# A nanobody against the endoribonuclease YbeY

Target, YbeY from Bacillota: MCMSVYIEWLYGDQTSDLNPIIEKAIKSSLAYEGVHEPVELSVTIMSSDEIQEINLDQRGINKPTDVLSFPMVNILIGEQFNQALQHEPKNPETDEVYIGDIVISWDKVIEQSNLYGHSRERELSFLVVHSMLHLMGYDHETEEEETMMIQKQKEILKDMGMER

Starting nanobody: QVQLQESGGGLVQPGGSLRLSCAASGFPVSRRNMRWYRQAPGEEREFVAFILRSVGWTNYADSVKGRFTISRDNGKNTLYLQMNSLKPEDTAVYFCVAMQPGGGESWGQGTQVTVSS

A model of the two together, with the target as the first chain:
């Protein structure tokens, strides 16, 4: 499976030893949804103060959040993500479709892992999986959508060996 | 093949302004997180400015905040650093940096900025 993931740590653990966990979460999310086309995305890890600035700028909410997702694939009404990929521009050298970007608060990963009694790896994986579903066009505006999204997240994390 | 070429450095008086350019090839500047770094003689490289690719959110080192502005022109595939109110402490070689897949970085060759009366 061909993918390019640009991972950058602006804050937090300055080693890249957690990058394989992020890549695994992305790969597992794509596999779960049956995405076989090459894709490109980024994950940027920052402080709660930094993500708060983005949240205010983009959402009008002056509060920290654990993650923000910025989808780039235009999914038409009644269209599945895999169908939408067929119509998106591709990188001529790699055939990759740019599917979006993910921003994560490392402070929230630490806080939420402690609060829920999970490892940092589990919490980071959850946020990445959650964001990947958003990039692939899922939302939780209705109760039905929310239930479906929660079930998908659970199954992807189970496939990764990172159940609750 | 990612290539980054800085230009626009030079000698400037304290309080003056310069705009650095970084011409990128091999990738669109809108498709990478981009940074400026600087290195003064005998010092380690120091973070200066960052631009997030998706929404263009910017971040700066405290020492330059309010004086420097990072920006990009997607049509020219060029990253900029507008430097205002320059101080002797800003004297350095300035580098344009782009992320690579998997967490590596691509660096330009640098452009010299000298702030001297």
């Amino acid at each position: 499976m061909c993918m390019s993931v640009y991972i950058e740590w602006l804050y937090g653990d300055q080693t890249s030893d957690l990058n394989p966990i992020i890549e695994k979460a992305i790969k597992s999310s794509l596999a779960y949804e049956g995405v076989h086309e090459p894709v490109e995305l980024s994950v940027t890890i920052m402080s709660s103060d930094e993500i708060q600035e983005i949240n205010l700028d983009q959402r009008g909410i002056n509060k920290p959040t654990d993650v923000l997702s910025f989808p780039m694939v235009n999914i038409l009404i009644g269209e599945q993500f895999n169908q939408a990929l067929q119509h998106e521009p591709k990188n001529p050298e790699t055939d990759e479709v740019y599917i979006g970007d993910i921003v994560i608060s490392w402070d929230k990963v630490i806080e939420q892992s402690n609060l829920y009694g999970h490892s940092r790896e589990r919490e980071l994986s959850f946020l990445v999986v959650h964001s990947m579903l958003h990039l692939m066009g899922y939302d939780h505006e209705t109760e039905e959508e929310e239930t479906m999204m929660i079930q998908k997240q659970k199954e992807i994390l189970k496939d990764m060996g990172m159940e609750r | 093949q990612v290539q980054l070429q800085e230009s626009g450095g030079g000698l400037v008086q304290p309080g003056g302004s310069l705009r650095l350019s970084c011409a990128a090839s091999g990738f669109p500047v809108s498709r990478r997180n981009m940074r400026w770094y600087r290195q003064a003689p005998g010092e380690e490289r120091e973070f200066v400015a960052f631009i997030l690719r998706s929404v263009g959110w910017t971040n700066y080192a405290d020492s330059v905040k309010g004086r420097f502005t990072i920006s990009r022109d997607n049509g020219k595939n060029t990253l900029y650093l507008q430097m205002n109110s320059l101080k002797p402490e800003d004297t350095a070689v300035y580098f344009c940096v782009a992320m690579q897949p998997g967490g590596g970085e691509s660096w330009g060759q640098g452009t010299q900025v000298t702030v001297s009366s």

The site spanned the target's strands, including Tyr6, Glu8, Glu40, Tyr98 and Asp101, and a helix carrying Glu50 to Gln58. All structures and changes in binding were computed, not measured. Numbering runs sequentially along each chain, without an antibody scheme. Each candidate was compared with the parent sequence, the best design up to then. Replaced residues are always the binder's, and their contact partners the target's.

## Around the target's Tyr98 and Asp101

The first candidate had tryptophan in place of Arg53 and valine in place of Gly103. Arg53, in CDR2, had formed salt bridges with Glu40 and Asp101 and lain against Tyr98; Gly103, in CDR3, had grazed Ile7. Predicted affinity was greatly reduced. No reliable complex emerged, perhaps because tryptophan could not pair with the acids.

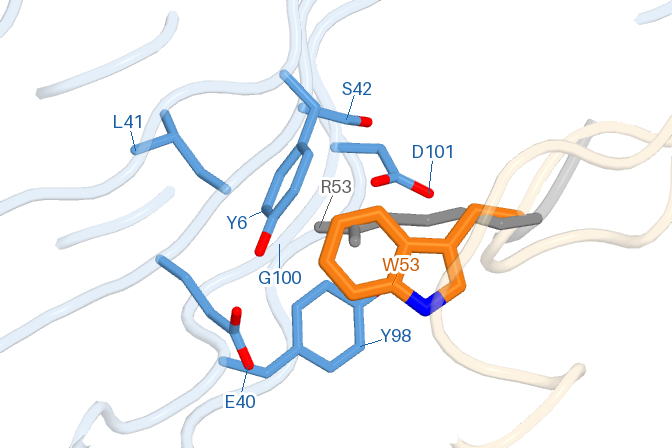
Tryptophan in place of Arg53 near Glu40, Tyr98 and Asp101, with the old side chain gray, the new orange and target residues blue. The close-ups each come from a single predicted structure, whose polar contacts are dashed; the text counts only contacts that most of the models share.

Serine in place of Asn33 came with threonine in place of Ser54. Asn33, in CDR1, had hydrogen-bonded to Glu8 and Thr44, while Ser54 had rested on Asp101. Modelling suggested essentially unchanged binding, and the parent stayed. Ser33 made no lasting contact, but Thr54 added packing on Phe70 and hydrogen bonds to Tyr98 and Asp101. Gain and loss may have cancelled.

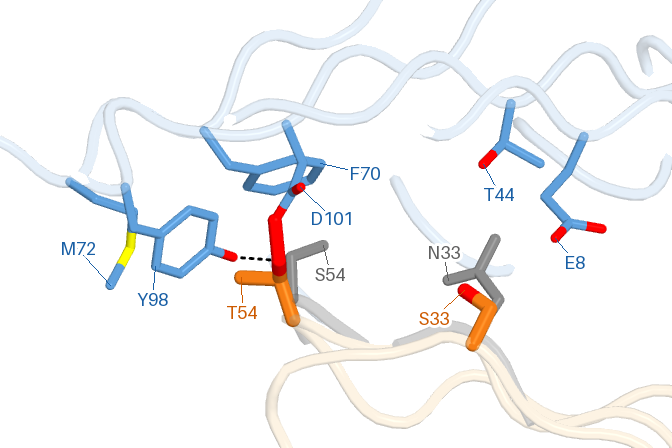
Threonine in place of Ser54 and serine in place of Asn33, with Glu8, Thr44, Phe70 and Asp101.

Threonine in place of Ser54 was next paired with glycine in place of Arg32, which had packed against and hydrogen-bonded to Tyr6. Predicted binding went down. Thr54 repeated its contacts, but Gly32 had no steady partner and the binder's Arg31 left Tyr98. Losing the hold on these aromatic rings was the likely cost.

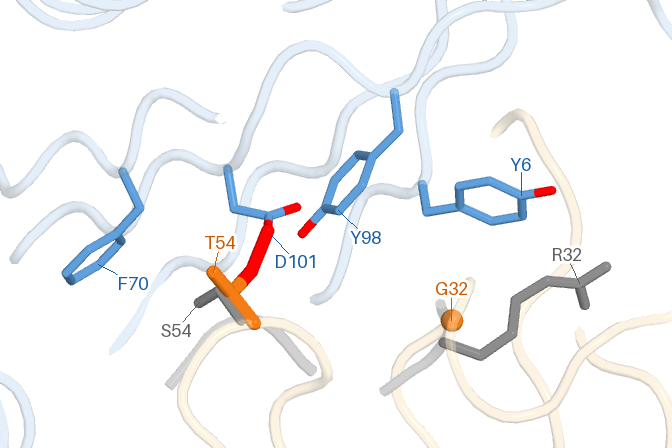
Threonine in place of Ser54 and glycine in place of Arg32, with Tyr6, Phe70, Tyr98 and Asp101.

Valine in place of Arg32 and lysine in place of Arg53 altered the partners of Tyr6 and of Glu40, Tyr98 and Asp101. This candidate likely ranked far below the parent, and its placement was uncertain. Lysine kept the charge but lacked arginine's flat, multiply bonding tip; either that or the shortening at 32 could have been responsible.

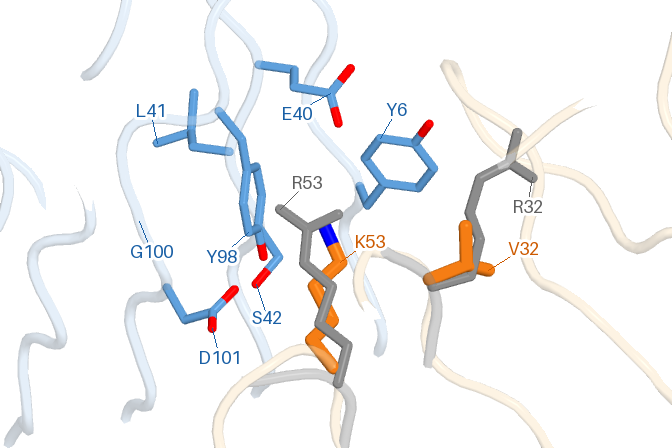
Lysine in place of Arg53 and valine in place of Arg32, with Tyr6, Glu40, Tyr98 and Asp101.

## The target's Glu8, Leu10 and Phe70

Another candidate carried tryptophan in place of Phe50, which had covered Glu8 and Leu10, and histidine in place of Gly102, whose backbone had bonded to that of Val5. Computed affinity fell. Trp50 gained a hydrogen bond to Glu8 and reached Thr44, while His102 kept the backbone bond and added one to Glu23. However, the binder's Trp57 lost Leu10, possibly crowded by the larger ring.

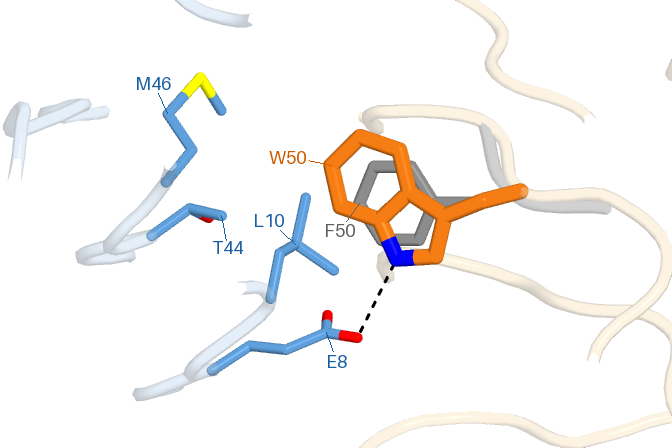
Tryptophan in place of Phe50, with Glu8, Leu10, Thr44 and Met46.

Leucine in place of Val29 accompanied isoleucine in place of Val55. Val29 had made no steady contact; Val55 had leaned on Gln58 and Phe70. The prediction was for poorer binding. Leu29 remained out of contact and Ile55 kept both partners, but the binder's Leu52 lost Thr44. Extra bulk at 55 may have shifted CDR2.

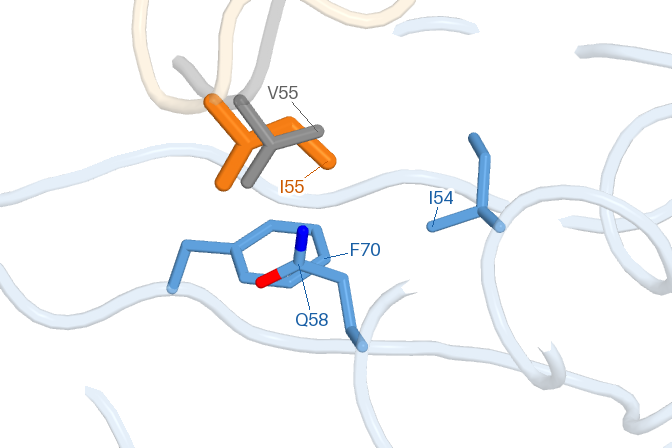
Isoleucine in place of Val55, with Ile54, Gln58 and Phe70.

Aspartate in place of Phe50 and asparagine in place of Ser54 changed the residues lying on Glu8 and Leu10 and on Asp101. Modelled binding dropped steeply. Asn54 hydrogen-bonded to Tyr98 and Asp101, and the binder's Arg53 reached Ser42. Asp50, though, gave up the ring's packing and set a negative charge beside Glu8, a repulsion that probably outweighed those gains.

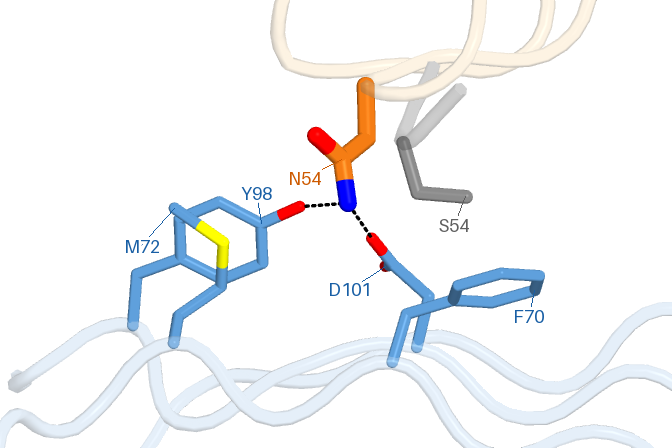
Asparagine in place of Ser54, with Phe70, Met72, Tyr98 and Asp101.

Tryptophan in place of Phe50, over Glu8 and Leu10, returned with glutamate in place of Arg31, which had paired with Glu40 and packed on Tyr98. The candidate was predicted to rank far below the parent. It found no dependable orientation. Since Trp50 had allowed one earlier, suspicion fell on the charge reversal facing Glu40.

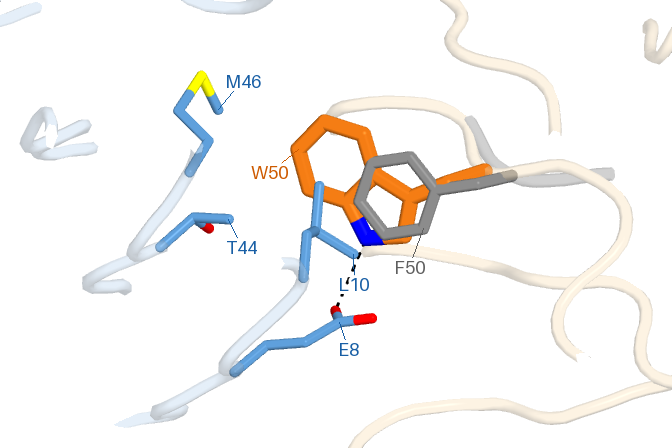
Tryptophan in place of Phe50, with Glu8, Leu10 and Thr44.

## CDR3 at the target's first strand

Tyrosine in place of Gln100 was combined with serine in place of Pro101. Gln100 had only brushed Tyr6, whereas Pro101 had sat against Ser4 and Tyr6. Expected affinity was reduced. Both new residues kept those contacts, and the binder's Arg32 gained a salt bridge to Glu40. Contacts did not explain the decline, though proline's rigidity may have been missed.

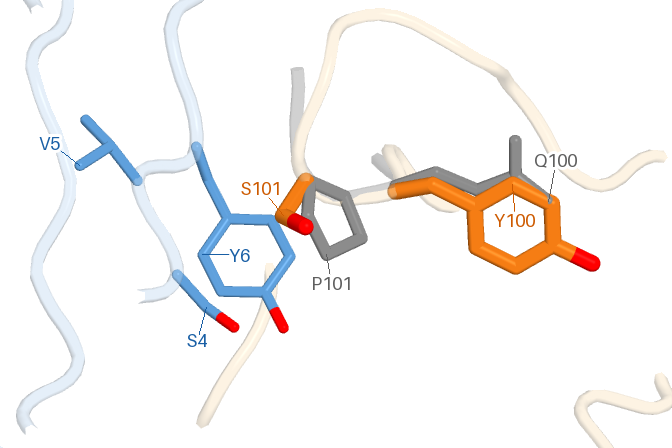
Serine in place of Pro101 and tyrosine in place of Gln100, with Ser4, Val5 and Tyr6.

## CDR2 across the sheet and helix

Arginine in place of Leu52 came with proline in place of Asn59. Leu52 had nestled against Thr44 and Val103, and Asn59 had hydrogen-bonded to Glu50. The calculation suggested much poorer binding. The nanobody settled differently, with Arg52 at Glu40 and Tyr98 and Pro59 on Pro89. A long, charged side chain probably suited leucine's niche badly, and proline could not donate asparagine's hydrogen bond.

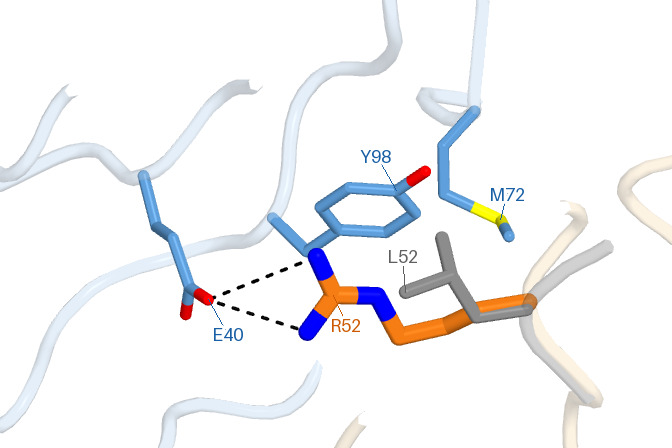
Arginine in place of Leu52, with Glu40, Met72 and Tyr98, the old binder overlaid on the new pose.

Serine in place of Phe50 and tyrosine in place of Ser54 again changed the partners of Glu8, Leu10 and Asp101. Predicted binding went sharply down, with no trustworthy structure. Leu10 may have been left uncovered, or tyrosine may have been too large for its position.

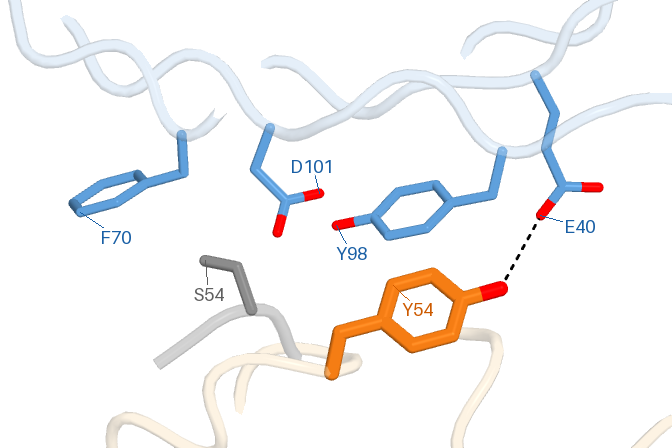
Tyrosine in place of Ser54, with Glu40, Phe70, Tyr98 and Asp101.

Tyrosine in place of Leu52, at Thr44 and Val103, was joined by aspartate in place of Arg53, at Glu40, Tyr98 and Asp101. This candidate likely fell far below the parent and could not be placed with confidence. Aspartate would have faced two acids, and tyrosine may have added crowding.

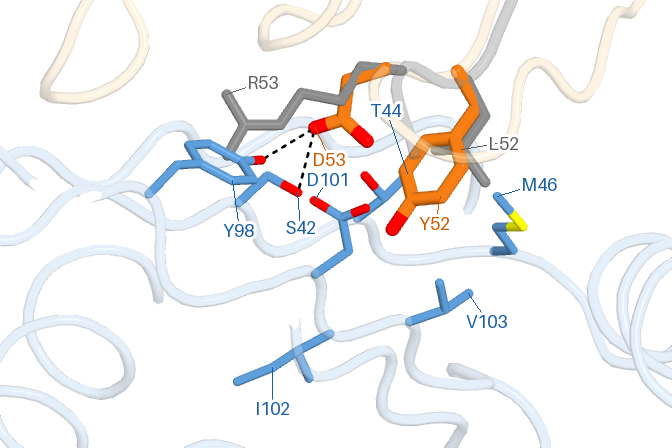
Aspartate in place of Arg53 and tyrosine in place of Leu52, with Thr44, Tyr98, Asp101 and Val103.

Proline in place of Ser54, which had touched Asp101, came with threonine in place of Val55, which had touched Gln58 and Phe70. Predicted affinity improved, and this became the parent sequence. Pro54 packed on Phe70 as well as Asp101, and Thr55 retained valine's partners, although the binder's Arg53 lost its bridge to Glu40. Proline may have stiffened the loop while threonine suited polar Gln58; their contributions were not separated.

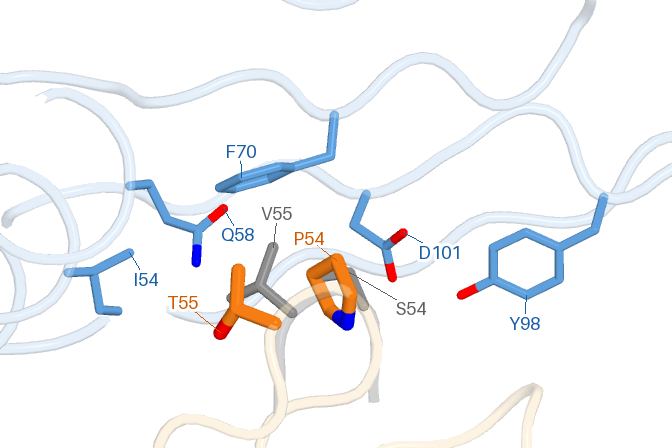
Threonine in place of Val55 and proline in place of Ser54, with Gln58, Phe70 and Asp101.

## CDR1, CDR3 and neighboring contacts

Tyrosine in place of Gln100 was tested with arginine in place of Gly102. In the new parent, Gln100 had skimmed Val5 and Tyr6, and Gly102 had skimmed Val5 and Glu23. Modelling pointed to weaker binding. Tyr100 just reached Tyr6, and Arg102 just reached Met3 and Ser4. Neither gained a firm contact, and losing glycine's flexibility may have strained the loop.

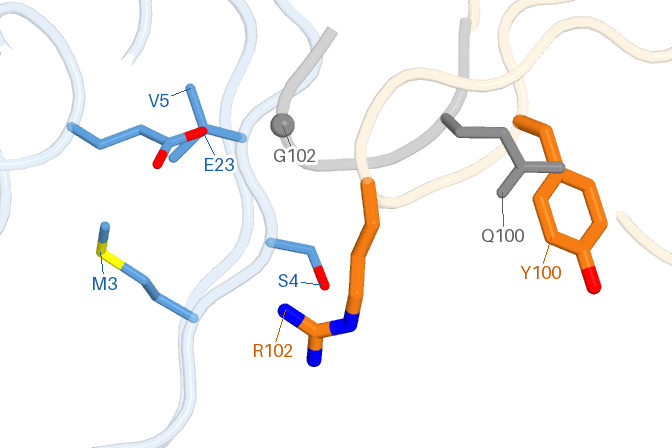
Arginine in place of Gly102 and tyrosine in place of Gln100, with Met3, Ser4, Val5 and Glu23.

Leucine in place of Val29, which had no steady partner, reappeared with leucine in place of Gln100, lightly touching Val5 and Tyr6. Computed binding went up, and both replacements were carried forward. Neither leucine added contacts, but the binder's Arg31 gained hydrogen bonds to the backbone of Pro89 and Glu96. The benefit was plausibly indirect, through loop positioning.

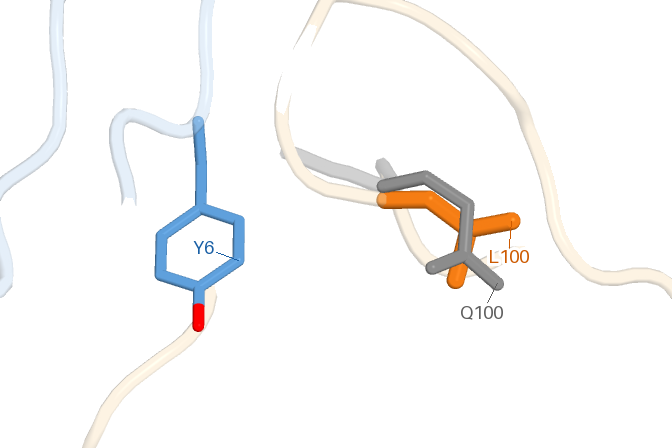
Leucine in place of Gln100, with Tyr6.

Asparagine in place of Arg31 was paired with tyrosine in place of Leu100. Arg31 had engaged Glu40, Asn91, Tyr98 and the backbone of Pro89 and Glu96; Leu100 had grazed Val5 and Tyr6. The candidate was expected to rank below its parent. Asn31 retained only Tyr98, and Tyr100 brushed Tyr6. Short, neutral asparagine apparently could not sustain arginine's network.

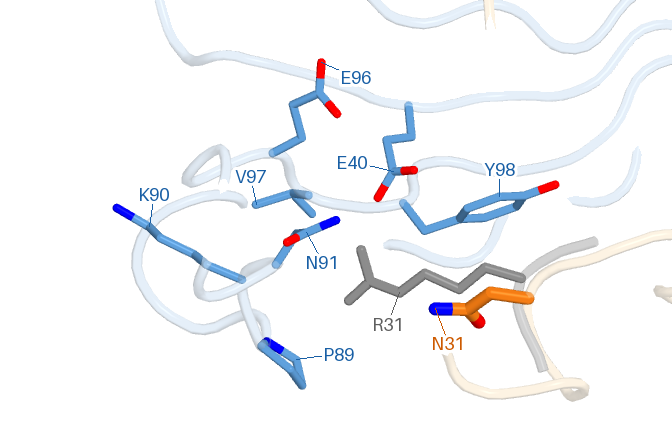
Asparagine in place of Arg31, with Glu40, Pro89, Asn91, Glu96 and Tyr98.

Alanine in place of Pro28, which had lightly met Asn91, came with valine in place of Met99, which had packed on Glu8. Modelled affinity rose, making this the parent sequence. Ala28 had no steady contact and Val99 stayed on Glu8. The contacts offered no clear explanation, though valine has less flexibility to lose on binding.

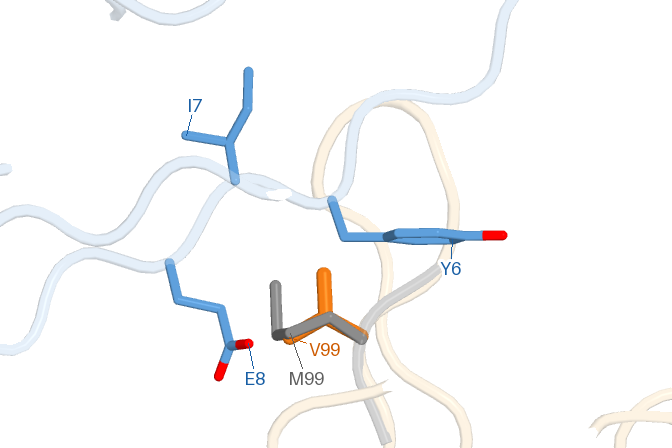
Valine in place of Met99, with Tyr6, Ile7 and Glu8.

Phenylalanine in place of Pro54 and leucine in place of Pro101 changed the residues against Phe70 and Asp101 and against Ser4 and Tyr6. The prediction indicated far poorer binding, and no convincing complex formed. Both replacements added bulk and released a backbone constraint, so either could have disturbed the fit.

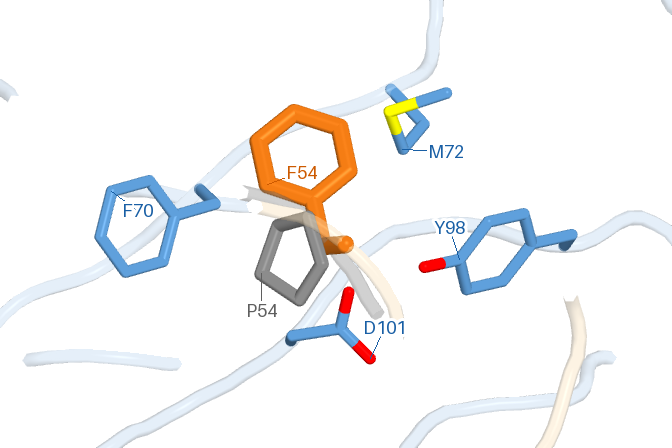
Phenylalanine in place of Pro54, with Phe70, Met72, Tyr98 and Asp101.

## What the target favored

The best design carried Ala28, Leu29, Pro54, Thr55, Val99 and Leu100. It had a confidently modelled interface and was predicted to bind far better than the start.

Final nanobody: QVQLQESGGGLVQPGGSLRLSCAASGFALSRRNMRWYRQAPGEEREFVAFILRPTGWTNYADSVKGRFTISRDNGKNTLYLQMNSLKPEDTAVYFCVAVLPGGGESWGQGTQVTVSS

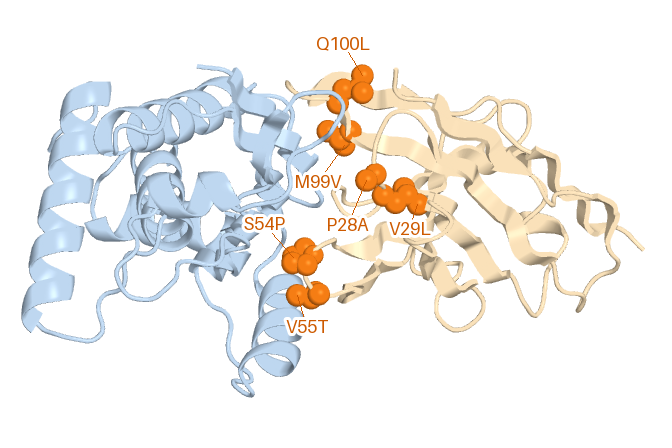
The final complex, with the target pale blue, the binder pale orange and side chains differing from the start as orange spheres.

The predictions favored arginines at binder positions 31, 32 and 53, meeting the target's Glu40, Tyr6 and Asp101 respectively, with Arg31 and Arg53 also packing on Tyr98. They favored Phe50 over the target's Leu10 and Leu52 on its Thr44 and Val103, with compact residues at 54, 55 and 99 and proline at 101. The binder's Arg35 and Trp57, never replaced, supplied a salt bridge to Glu8 and broad packing on Leu10, Met46 and the helix, while its Asn59 bonded to Glu50.

Because replacements came in pairs, individual preferences remained inferences. The predictions argued against acidic side chains at binder positions 31, 50 and 53, large aromatics at 52 to 54, tryptophan at 50, tyrosine at 100 and long side chains at 102. On this acidic site, they favored preserving the arginines and making modest changes around them.